The target was a DUF317 domain-containing protein, possibly a single domain of it: MTVAPPGPGFSTSVEALRLREWLLGPGQATLVMDQFSADEFHLVVDDRADVHVNSKDGSFYLGWFPSGRPGTDGEGWKIAVTGTAKVRGYQMSFDTETPADVVAAAVARVLETSRRV

The starting binder was an antibody Fv: VH: QVQLVQSGAEVKKPGSSVKVSCKASGYTFTDSSISWVRQAPGQGLEYLGYILIYYDRANYNEKFKGRVTITADKSTSTAYMELSSLRSEDTAVYYCARSLETPDDYSPLDVWGQGTMVTVSS VL: DVVMTQSPLSLPVTLGQPASISCRSSQSLEAYEKLAEFNWFQQRPGQSPRRLIYKVSNRDSGVPDRFSGSGSGTDFTLKISRVEAEDVGVYYCMQRIFSVITFGQGTKLEIK

Predicted starting complex, target first:
């Protein structure tokens, strides 16, 4: 029953039972990219065809690496938020197989936390 | 059958605002974005902006930023475009158009509303 | 600041003859790869625009095969192999790069 290599967090026996279907595959990156307005963000496509999005004020970064970011173990996406003098920023990563729909939800939530003072 | 039905024609005075509605039917509204495009009499198409329905996030053409507001009501499957500080050069037909945006499909501006004439005159 | 330039702006055509409309972008779509799109729209007299061709060369459902799109980089073409009376109207190219959508000025096709 367990001859296949383990999937991300699942055993072969769970796959054999097919109790539910999850969204799989990298999907449409436009679900992520359409959230960024050109008046607030800069987009650059580099020589590897990787995509880098930065807010104009330098406080937000999104990277998309369809073939995996160089020097990483399959990093397909990166989100980074700059900290302040008093509170550290944060970052998160998703591998290349993470559906863009899932990354889009994370991006949407991060952007919602934006406040102007 | 996918359909976008817009509100009726409006006549407005300079300095006022107009709010045009766009009711979607025949598909899952949250699987889409709604774009707004206008066309002055005898002129070409001019893009105003869009709203990504699922995330309730609007993006605007910089030319109109500050004057245009695009919103949506998921419960009525209706998008809205409001243009403020109206001038005579804002006289145009205003169209809404759908882009399909799902995990599996992206199809920009594939269905259009019938258009709403907005006339700005003294 | 992308500018889409269509040629010609006015296109009188005899029924049954071919027609060709050019669209040139001030910026190459190849630099943006998957984040760029190029489409053609038709607007018949008194009607809303209708998407005709998507992703350069794909016909929408219900579009006759006499319409074809081609091109790459900065130069794109819409061809109609045999113009019919129902083809009268204005044709717009459109490109999307990132979140920016730009239309060409339009080409008015008329029957002589």
């Amino acid at each position: 029953m367990t001859v296949a290599p383990p999937g991300p967090g699942f055993s072969t026996s769970v796959e054999a039972l097919r109790l539910r279907e999850w969204l799989l595959g990298p999907g449409q990156a436009t679900l992520v990219m359409d959230q960024f307005s050109a008046d607030e963000f800069h987009l650059v496509v580099d020589d590897r065809a990787d995509v880098h999005v930065n807010s104009k004020d330098g406080s937000f970064y999104l990277g998309w690496f369809p073939s995996g970011r160089p020097g990483t173990d399959g990093e397909g996406w990166k989100i980074a938020v700059t900290g302040t003098a008093k509170v550290r920023g944060y970052q998160m990563s998703f591998d290349t197989e993470t559906p863009a729909d899932v990354v889009a939800a994370a991006v949407a939530r991060v952007l919602e936390t934006s406040r102007r003072v | 059958q996918v359909q976008l039905v817009q509100s009726g024609a409006e006549v407005k005075k300079p300095g006022s605002s107009v709010k045009v509605s766009c009711k979607a039917s025949g598909y899952t509204f949250t699987d889409s974005s709604i774009s707004w495009v206008r066309q002055a009499p005898g002129q070409g198409l001019e893009y105003l902006g869009y709203i990504l329905i699922y995330y309730d996030r609007a993006n605007y053409n910089e030319k109109f930023k500050g004057r245009v507001t695009i919103t949506a009501d998921k419960s009525t499957s209706t998008a809205y475009m409001e243009l403020s500080s109206l001038r005579s050069e804002d006289t145009a037909v205003y169209y809404c158009a759908r882009s399909l945006e799902t995990p599996d499909d992206y199809s920009p501006l594939d269905v259009w509303g019938q258009g709403t004439m907005v006339t700005v005159s003294s | 600041d992308v500018v889409m330039t269509q040629s010609p702006l006015s296109l009188p055509v005899t029924l049954g003859q071919p027609a060709s409309i050019s669209c040139r972008s001030s910026q190459s779509l190849e630099a943006y790869e998957k984040l760029a799109e190029f489409n053609w729209f038709q607007q018949r007299p008194g009607q809303s625009p209708r998407r005709l061709i998507y992703k350069v060369s794909n016909r929408d459902s219900g579009v006759p095969d006499r319409f074809s799109g081609s091109g790459s980089g900065t130069d794109f073409t819409l061809k109609i192999s045999r113009v019919e009376a129902e083809d009268v109207g204005v044709y717009y190219c459109m490109q999307r790069i990132f979140s920016v959508i730009t239309f060409g000025q339009g080409t008015k096709l008329e029957i002589k």

Binder residues carry the prefix HC (heavy chain) or LC (light chain) and are numbered sequentially along each chain; residues without a prefix belong to the target. All structures and outcomes described here were computed, and none was checked by experiment.

The site centred on a helix bearing Thr30, Leu31, Met33, Asp34 and Gln35. The heavy chain reached from it to the loop spanning Leu23 to Gln28 and to a second helix carrying Asp101, Ala104, Ala105 and Ala108. The light chain covered the loop around Phe36 and hydrophobic strand residues such as Leu43 and Val51. Both chains met Asp34.

## Trial 1: HC P103D and LC F98L

HC Pro103, in CDR-H3, lay against Leu23 and Asp101 and shared a backbone hydrogen bond with Gln28, while LC Phe98, in CDR-L3, touched Phe36, Ala38 and Leu43. Changing them to aspartate and leucine gave a poorer predicted binder, so the start remained the baseline. The aspartate kept the proline's contacts and added others, but brought negative charge close to Asp101. The leucine exchanged Phe36 and Ala38 for Met33. Repulsion, altered packing or both could have been responsible.

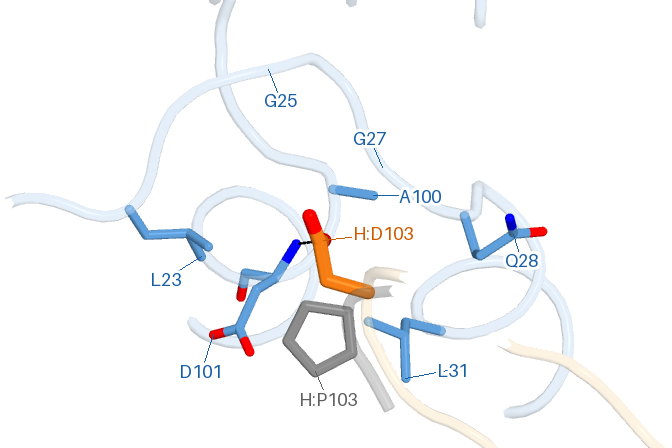
HC P103D near Leu23, Gln28 and Asp101, with the old side chain in gray, the new one in orange and target residues in blue. In every panel, a dashed line is a polar contact in that particular model; the text counts only contacts that most of the models share.

## Trial 2: HC D105T and LC A31M

Threonine replaced HC Asp105, which only grazed Gln28, and methionine replaced LC Ala31, which was similarly loose against Val45. Predicted binding was essentially unchanged, and neither change was kept. The new side chains made equally faint contact, suggesting that both positions were peripheral.

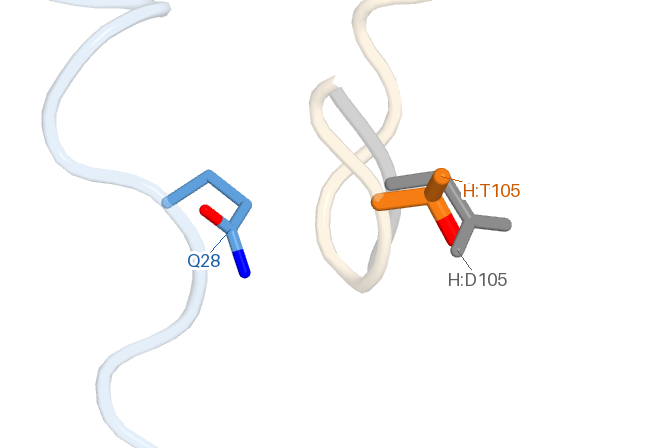
HC D105T beside Gln28.

## Trial 3: HC P103R

HC Pro103, resting on Leu23 and Asp101, was changed to arginine. Predicted binding improved, and the variant became the baseline. Arginine preserved those contacts and the backbone bond to Gln28, adding a salt bridge with Asp101 and hydrogen bonds to the backbone of Leu24 and Gly25. Its long, positively charged side chain probably suited a patch offering both a carboxylate and backbone carbonyls.

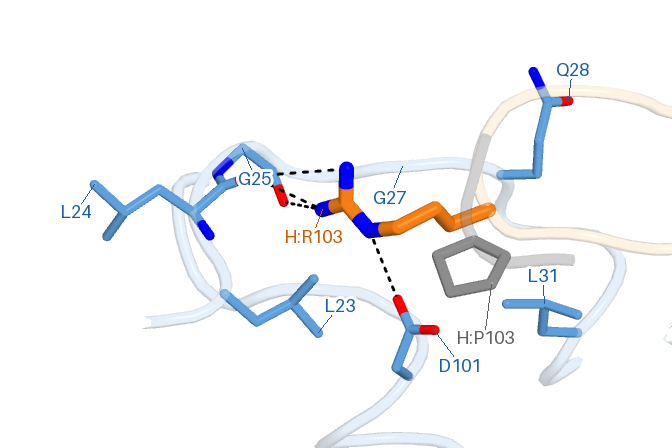
HC P103R among Leu23, Leu24, Gly25, Gln28 and Asp101.

## Trial 4: HC E101Y

HC Glu101, in CDR-H3, held its negative charge near that of Asp34. With tyrosine in its place, predicted binding stayed about the same, and the baseline was retained. The tyrosine lay against Thr30, Leu31 and Asp34 and hydrogen-bonded to Asp34, while HC Tyr55 reached Leu31 and HC Thr102 bonded to Gln28. However, HC Arg103 and HC Asp104 lost their backbone bonds to Gln28, and the arginine no longer packed against Asp101. Gains and losses may have cancelled.

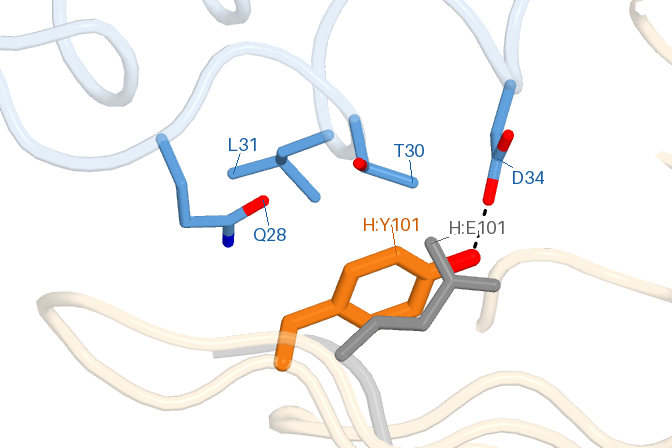
HC E101Y with Gln28, Thr30, Leu31 and Asp34.

## Trial 5: LC F98I

In the baseline, LC Phe98 nestled among Phe36, Ala38, Phe41 and Leu43. Isoleucine here reduced predicted binding and was not kept. It reached only Leu43; in addition, LC Tyr32 lost its contact with Leu43, and LC Ser99 its hydrogen bond to the Ala38 backbone. The shorter, branched side chain apparently could not fill the space that the ring had occupied.

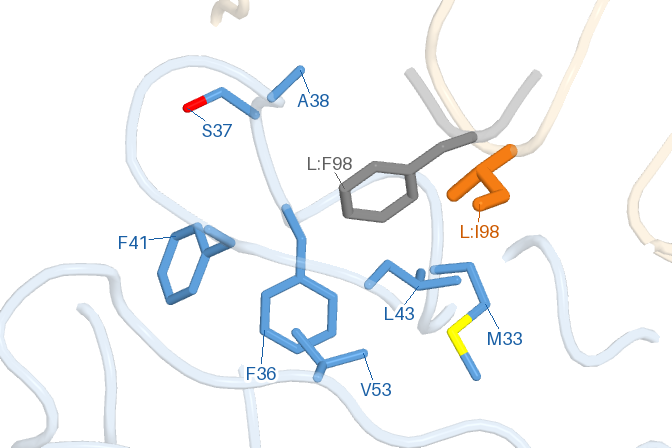
LC F98I near Phe36, Ala38, Phe41 and Leu43.

## Trial 6: HC R57M and HC R103D

Methionine replaced HC Arg57, a CDR-H2 residue that touched Gln35 and Leu111 and bonded to the Ala108 backbone. Aspartate replaced HC Arg103, the partner of Asp101 and the Leu23 loop. The variant was a far poorer predicted binder and was set aside. It could not be placed reliably on the target, leaving its contacts unknown. Reversing the charge beside Asp101 was a plausible cause, but the effects of the two changes could not be separated.

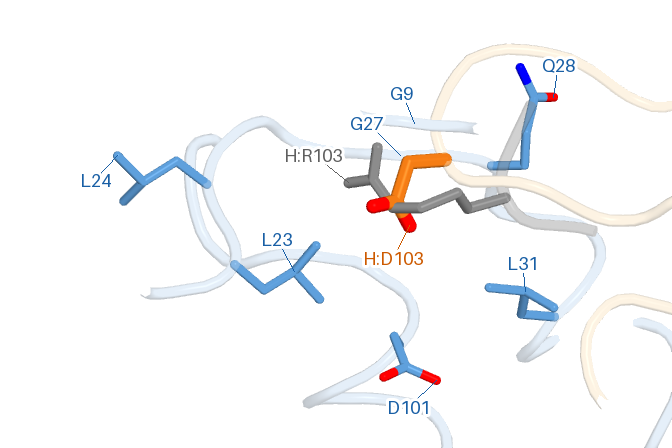
HC R103D with Leu23, Leu24, Gln28 and Asp101.

## Trial 7: HC Y55K and HC N59T

HC Tyr55 covered Gln35, Ala104, Ala105 and Ala108, while HC Asn59 touched Ser37 and bonded to the Asp34 backbone. When they became lysine and threonine, predicted binding was greatly reduced, and the baseline stood. No dependable binding arrangement emerged. A charge on the alanine-rich helix face may have been costly, as may the loss of the asparagine's hydrogen bond.

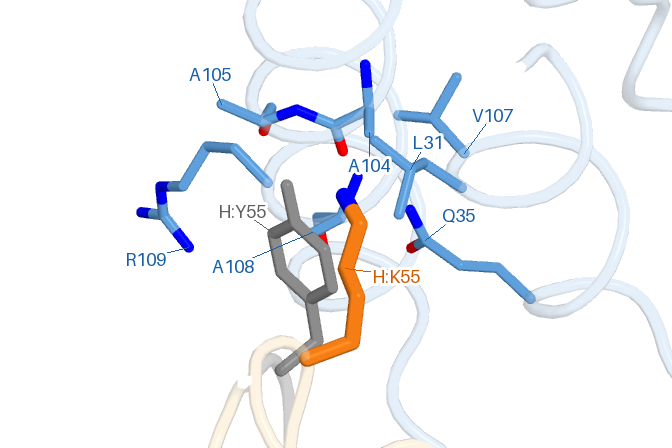
HC Y55K, overlaid on the baseline's pose, near Gln35, Ala104, Ala105 and Ala108.

## Trial 8: LC F98L

LC Phe98, in contact with Phe36, Ala38, Phe41 and Leu43, was changed to leucine, this time alone. The result was a poorer predicted binder, so phenylalanine stayed. Leucine touched only Met33 and Leu43, as in trial 1. Taken with the isoleucine result, this suggested that hydrophobicity alone was insufficient and that the patch favored a broad aromatic ring.

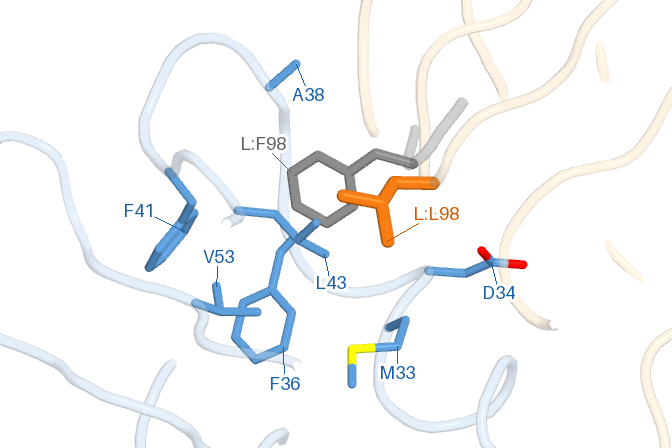
LC F98L among Met33, Phe36, Ala38, Phe41 and Leu43.

## Trial 9: HC Y55P and LC E33Q

Proline replaced HC Tyr55, which spanned Gln35 and the helix alanines, and glutamine replaced LC Glu33, which brushed Ala49. Predicted binding held roughly steady, and neither change was adopted. The proline retained Gln35 and Ala108, and the glutamine remained marginal. A ring as large as tyrosine's thus seemed dispensable here, perhaps because a compact, uncharged residue could still cover part of this surface.

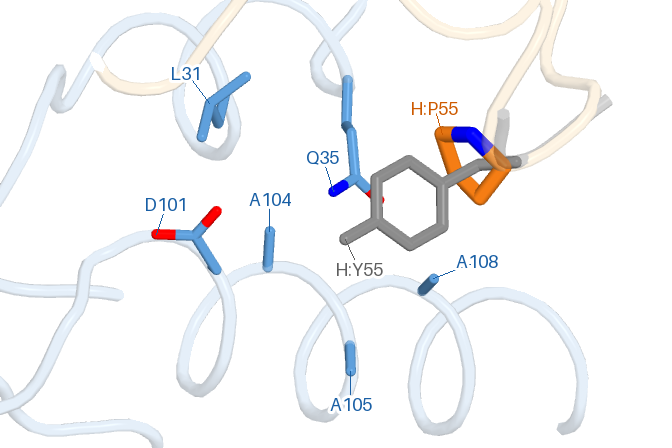
HC Y55P beside Gln35, Ala104, Ala105 and Ala108.

## Trial 10: HC Y54R and LC R96K

HC Tyr54, which had no consistent target contact, became arginine, and LC Arg96, which formed a salt bridge with Asp34, became lysine. Together they gave a better predicted binder, and both entered the baseline. The lysine kept the salt bridge, while the new arginine found no stable partner. HC Asp104 lost its backbone bond to Gln28, and LC Phe98 its contact with Phe41. These contacts did not explain the gain, which could not be assigned to either change.

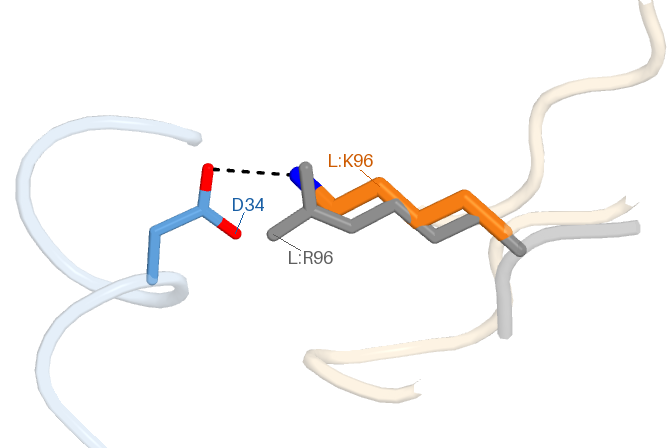
LC R96K beside Asp34.

## Trial 11: HC A58T and HC E101Y

Threonine replaced HC Ala58, which made no lasting contact, and tyrosine again replaced HC Glu101 near the like-charged Asp34. Predicted binding was improved, and both changes were carried forward. The threonine merely skimmed Ser37, whereas the tyrosine engaged Thr30, Leu31 and Asp34 as in trial 4. HC Leu52 gained Leu31 and Gln35, and HC Arg54 formed a salt bridge with Asp101. Meanwhile, HC Asn59 lost its bond to Asp34, and HC Arg103 its bond to Gly25 and its packing against Asp101. Since the tyrosine alone had been neutral, the gain may have depended on the threonine or on the changes from trial 10.

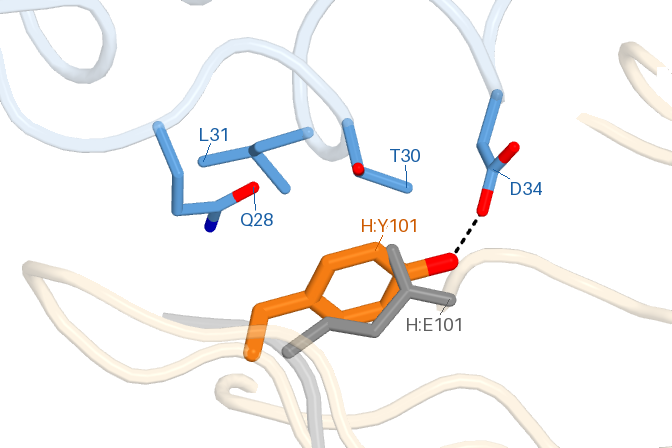
HC E101Y near Thr30, Leu31 and Asp34.

## Trial 12: HC D105G

HC Asp105, by now linked to Gln28 by a backbone hydrogen bond, was changed to glycine. There was little difference in predicted binding, and the aspartate was kept. Glycine hardly touched Gln28, and HC Thr102 and HC Arg103 also lost backbone bonds to it, suggesting that these bonds contributed little on balance.

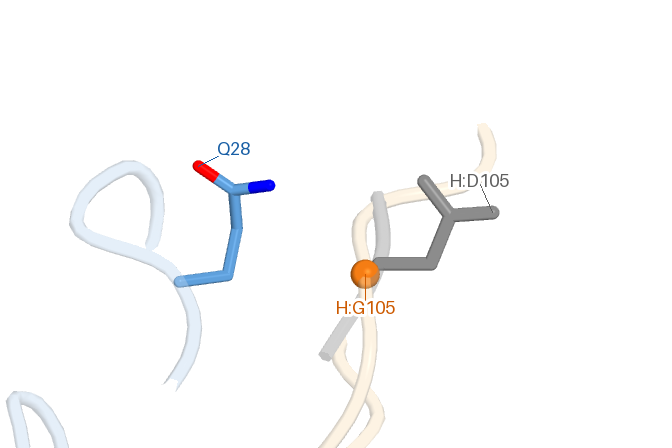
HC D105G next to Gln28.

## Trial 13: HC Y106N

HC Tyr106 rested on Thr30. Substituting asparagine produced a comparable predicted binder, which left the baseline in place. The asparagine touched both Gln28 and Thr30, HC Arg103 regained its bond to Gly25, and the backbone bonds between CDR-H3 and Gln28 were partly lost and partly rearranged. The loop appeared able to accommodate a smaller polar residue here.

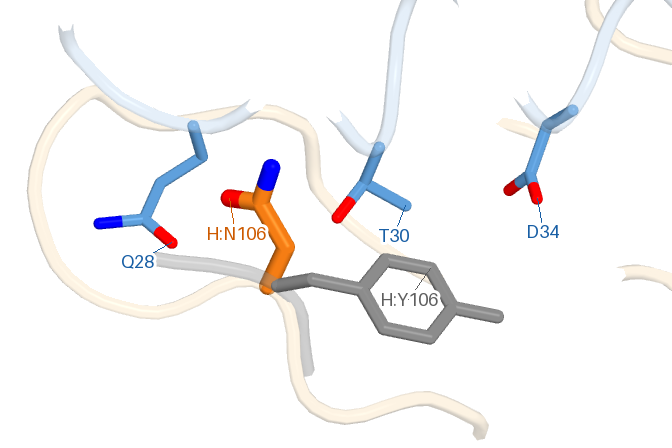
HC Y106N with Gln28, Thr30 and Asp34.

## Trial 14: HC L52S

HC Leu52, in CDR-H2, sat against Leu31, Asp34 and Gln35 on the central helix. Changing it to serine reduced predicted binding, so leucine remained. The serine made no persistent contact, and HC Arg103 and HC Asp105 lost backbone bonds to Gln28, although HC Tyr55 gained a hydrogen bond to Asp101. The small polar side chain probably left a gap over the helix.

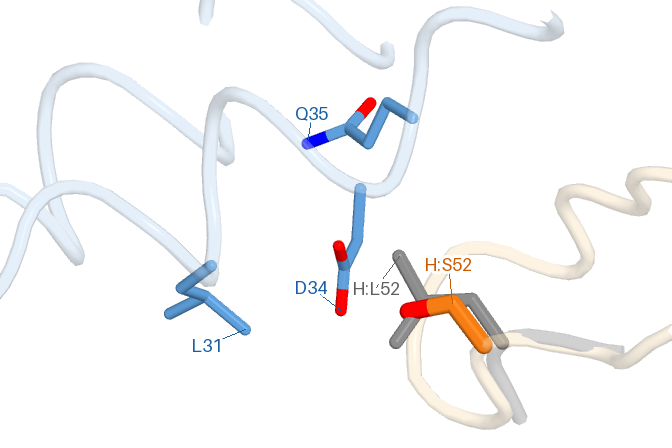
HC L52S near Leu31, Asp34 and Gln35.

## Trial 15: LC E33Q

LC Glu33, in CDR-L1 and in slight contact with Ala49, was changed to glutamine on its own. Predicted binding was effectively unchanged, and the baseline was kept. Glutamine touched Ala49 just as lightly, so charge seemed to matter little at this edge of the site.

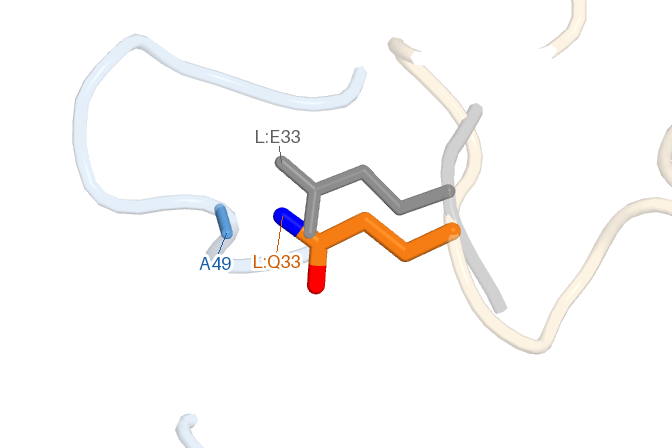
LC E33Q beside Ala49.

## The best design and the target's preferences

The best design in the series came from trial 11. It carried HC Y54R, HC A58T, HC E101Y, HC P103R and LC R96K, and was a far better predicted binder than the start, with a confidently modelled interface.

Its sequence was: VH: QVQLVQSGAEVKKPGSSVKVSCKASGYTFTDSSISWVRQAPGQGLEYLGYILIRYDRTNYNEKFKGRVTITADKSTSTAYMELSSLRSEDTAVYYCARSLYTRDDYSPLDVWGQGTMVTVSS VL: DVVMTQSPLSLPVTLGQPASISCRSSQSLEAYEKLAEFNWFQQRPGQSPRRLIYKVSNRDSGVPDRFSGSGSGTDFTLKISRVEAEDVGVYYCMQKIFSVITFGQGTKLEIK

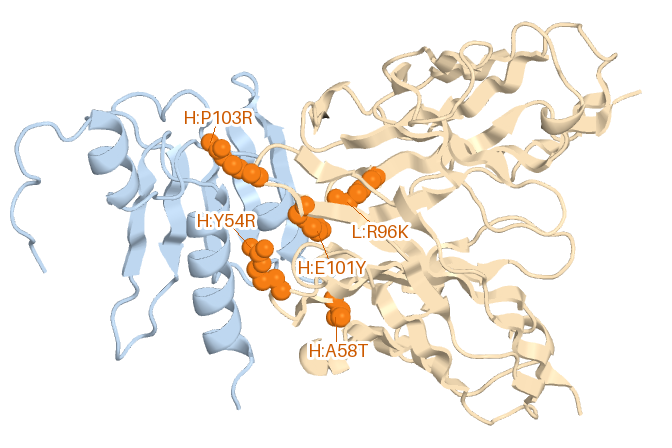
The whole final complex, with the target in pale blue, the binder in pale orange and side chains that differ from the start as orange spheres.

The clearest preferences came from single changes. The predictions favored an aromatic ring at LC 98 against Phe36 and Leu43, a sizeable hydrophobic residue at HC 52 over the central helix, and arginine at HC 103 by the Leu23 loop and Asp101. Paired changes gave less direct support to surrounding Asp34 with tyrosine at HC 101 and lysine at LC 96, and to arginine at HC 54, which supplied the salt bridge to Asp101 in the final model. HC Tyr50, LC Tyr32, LC Leu35 and LC Ser99 also formed part of the interface but were never varied.

The predictions disfavored smaller aliphatic residues at LC 98 and serine at HC 52. Aspartate at HC 103, lysine at HC 55, methionine at HC 57 and threonine at HC 59 also warranted caution, although each appeared only in a paired change. HC 105, HC 106, LC 31 and LC 33 tolerated the changes tried, with little effect on predicted binding.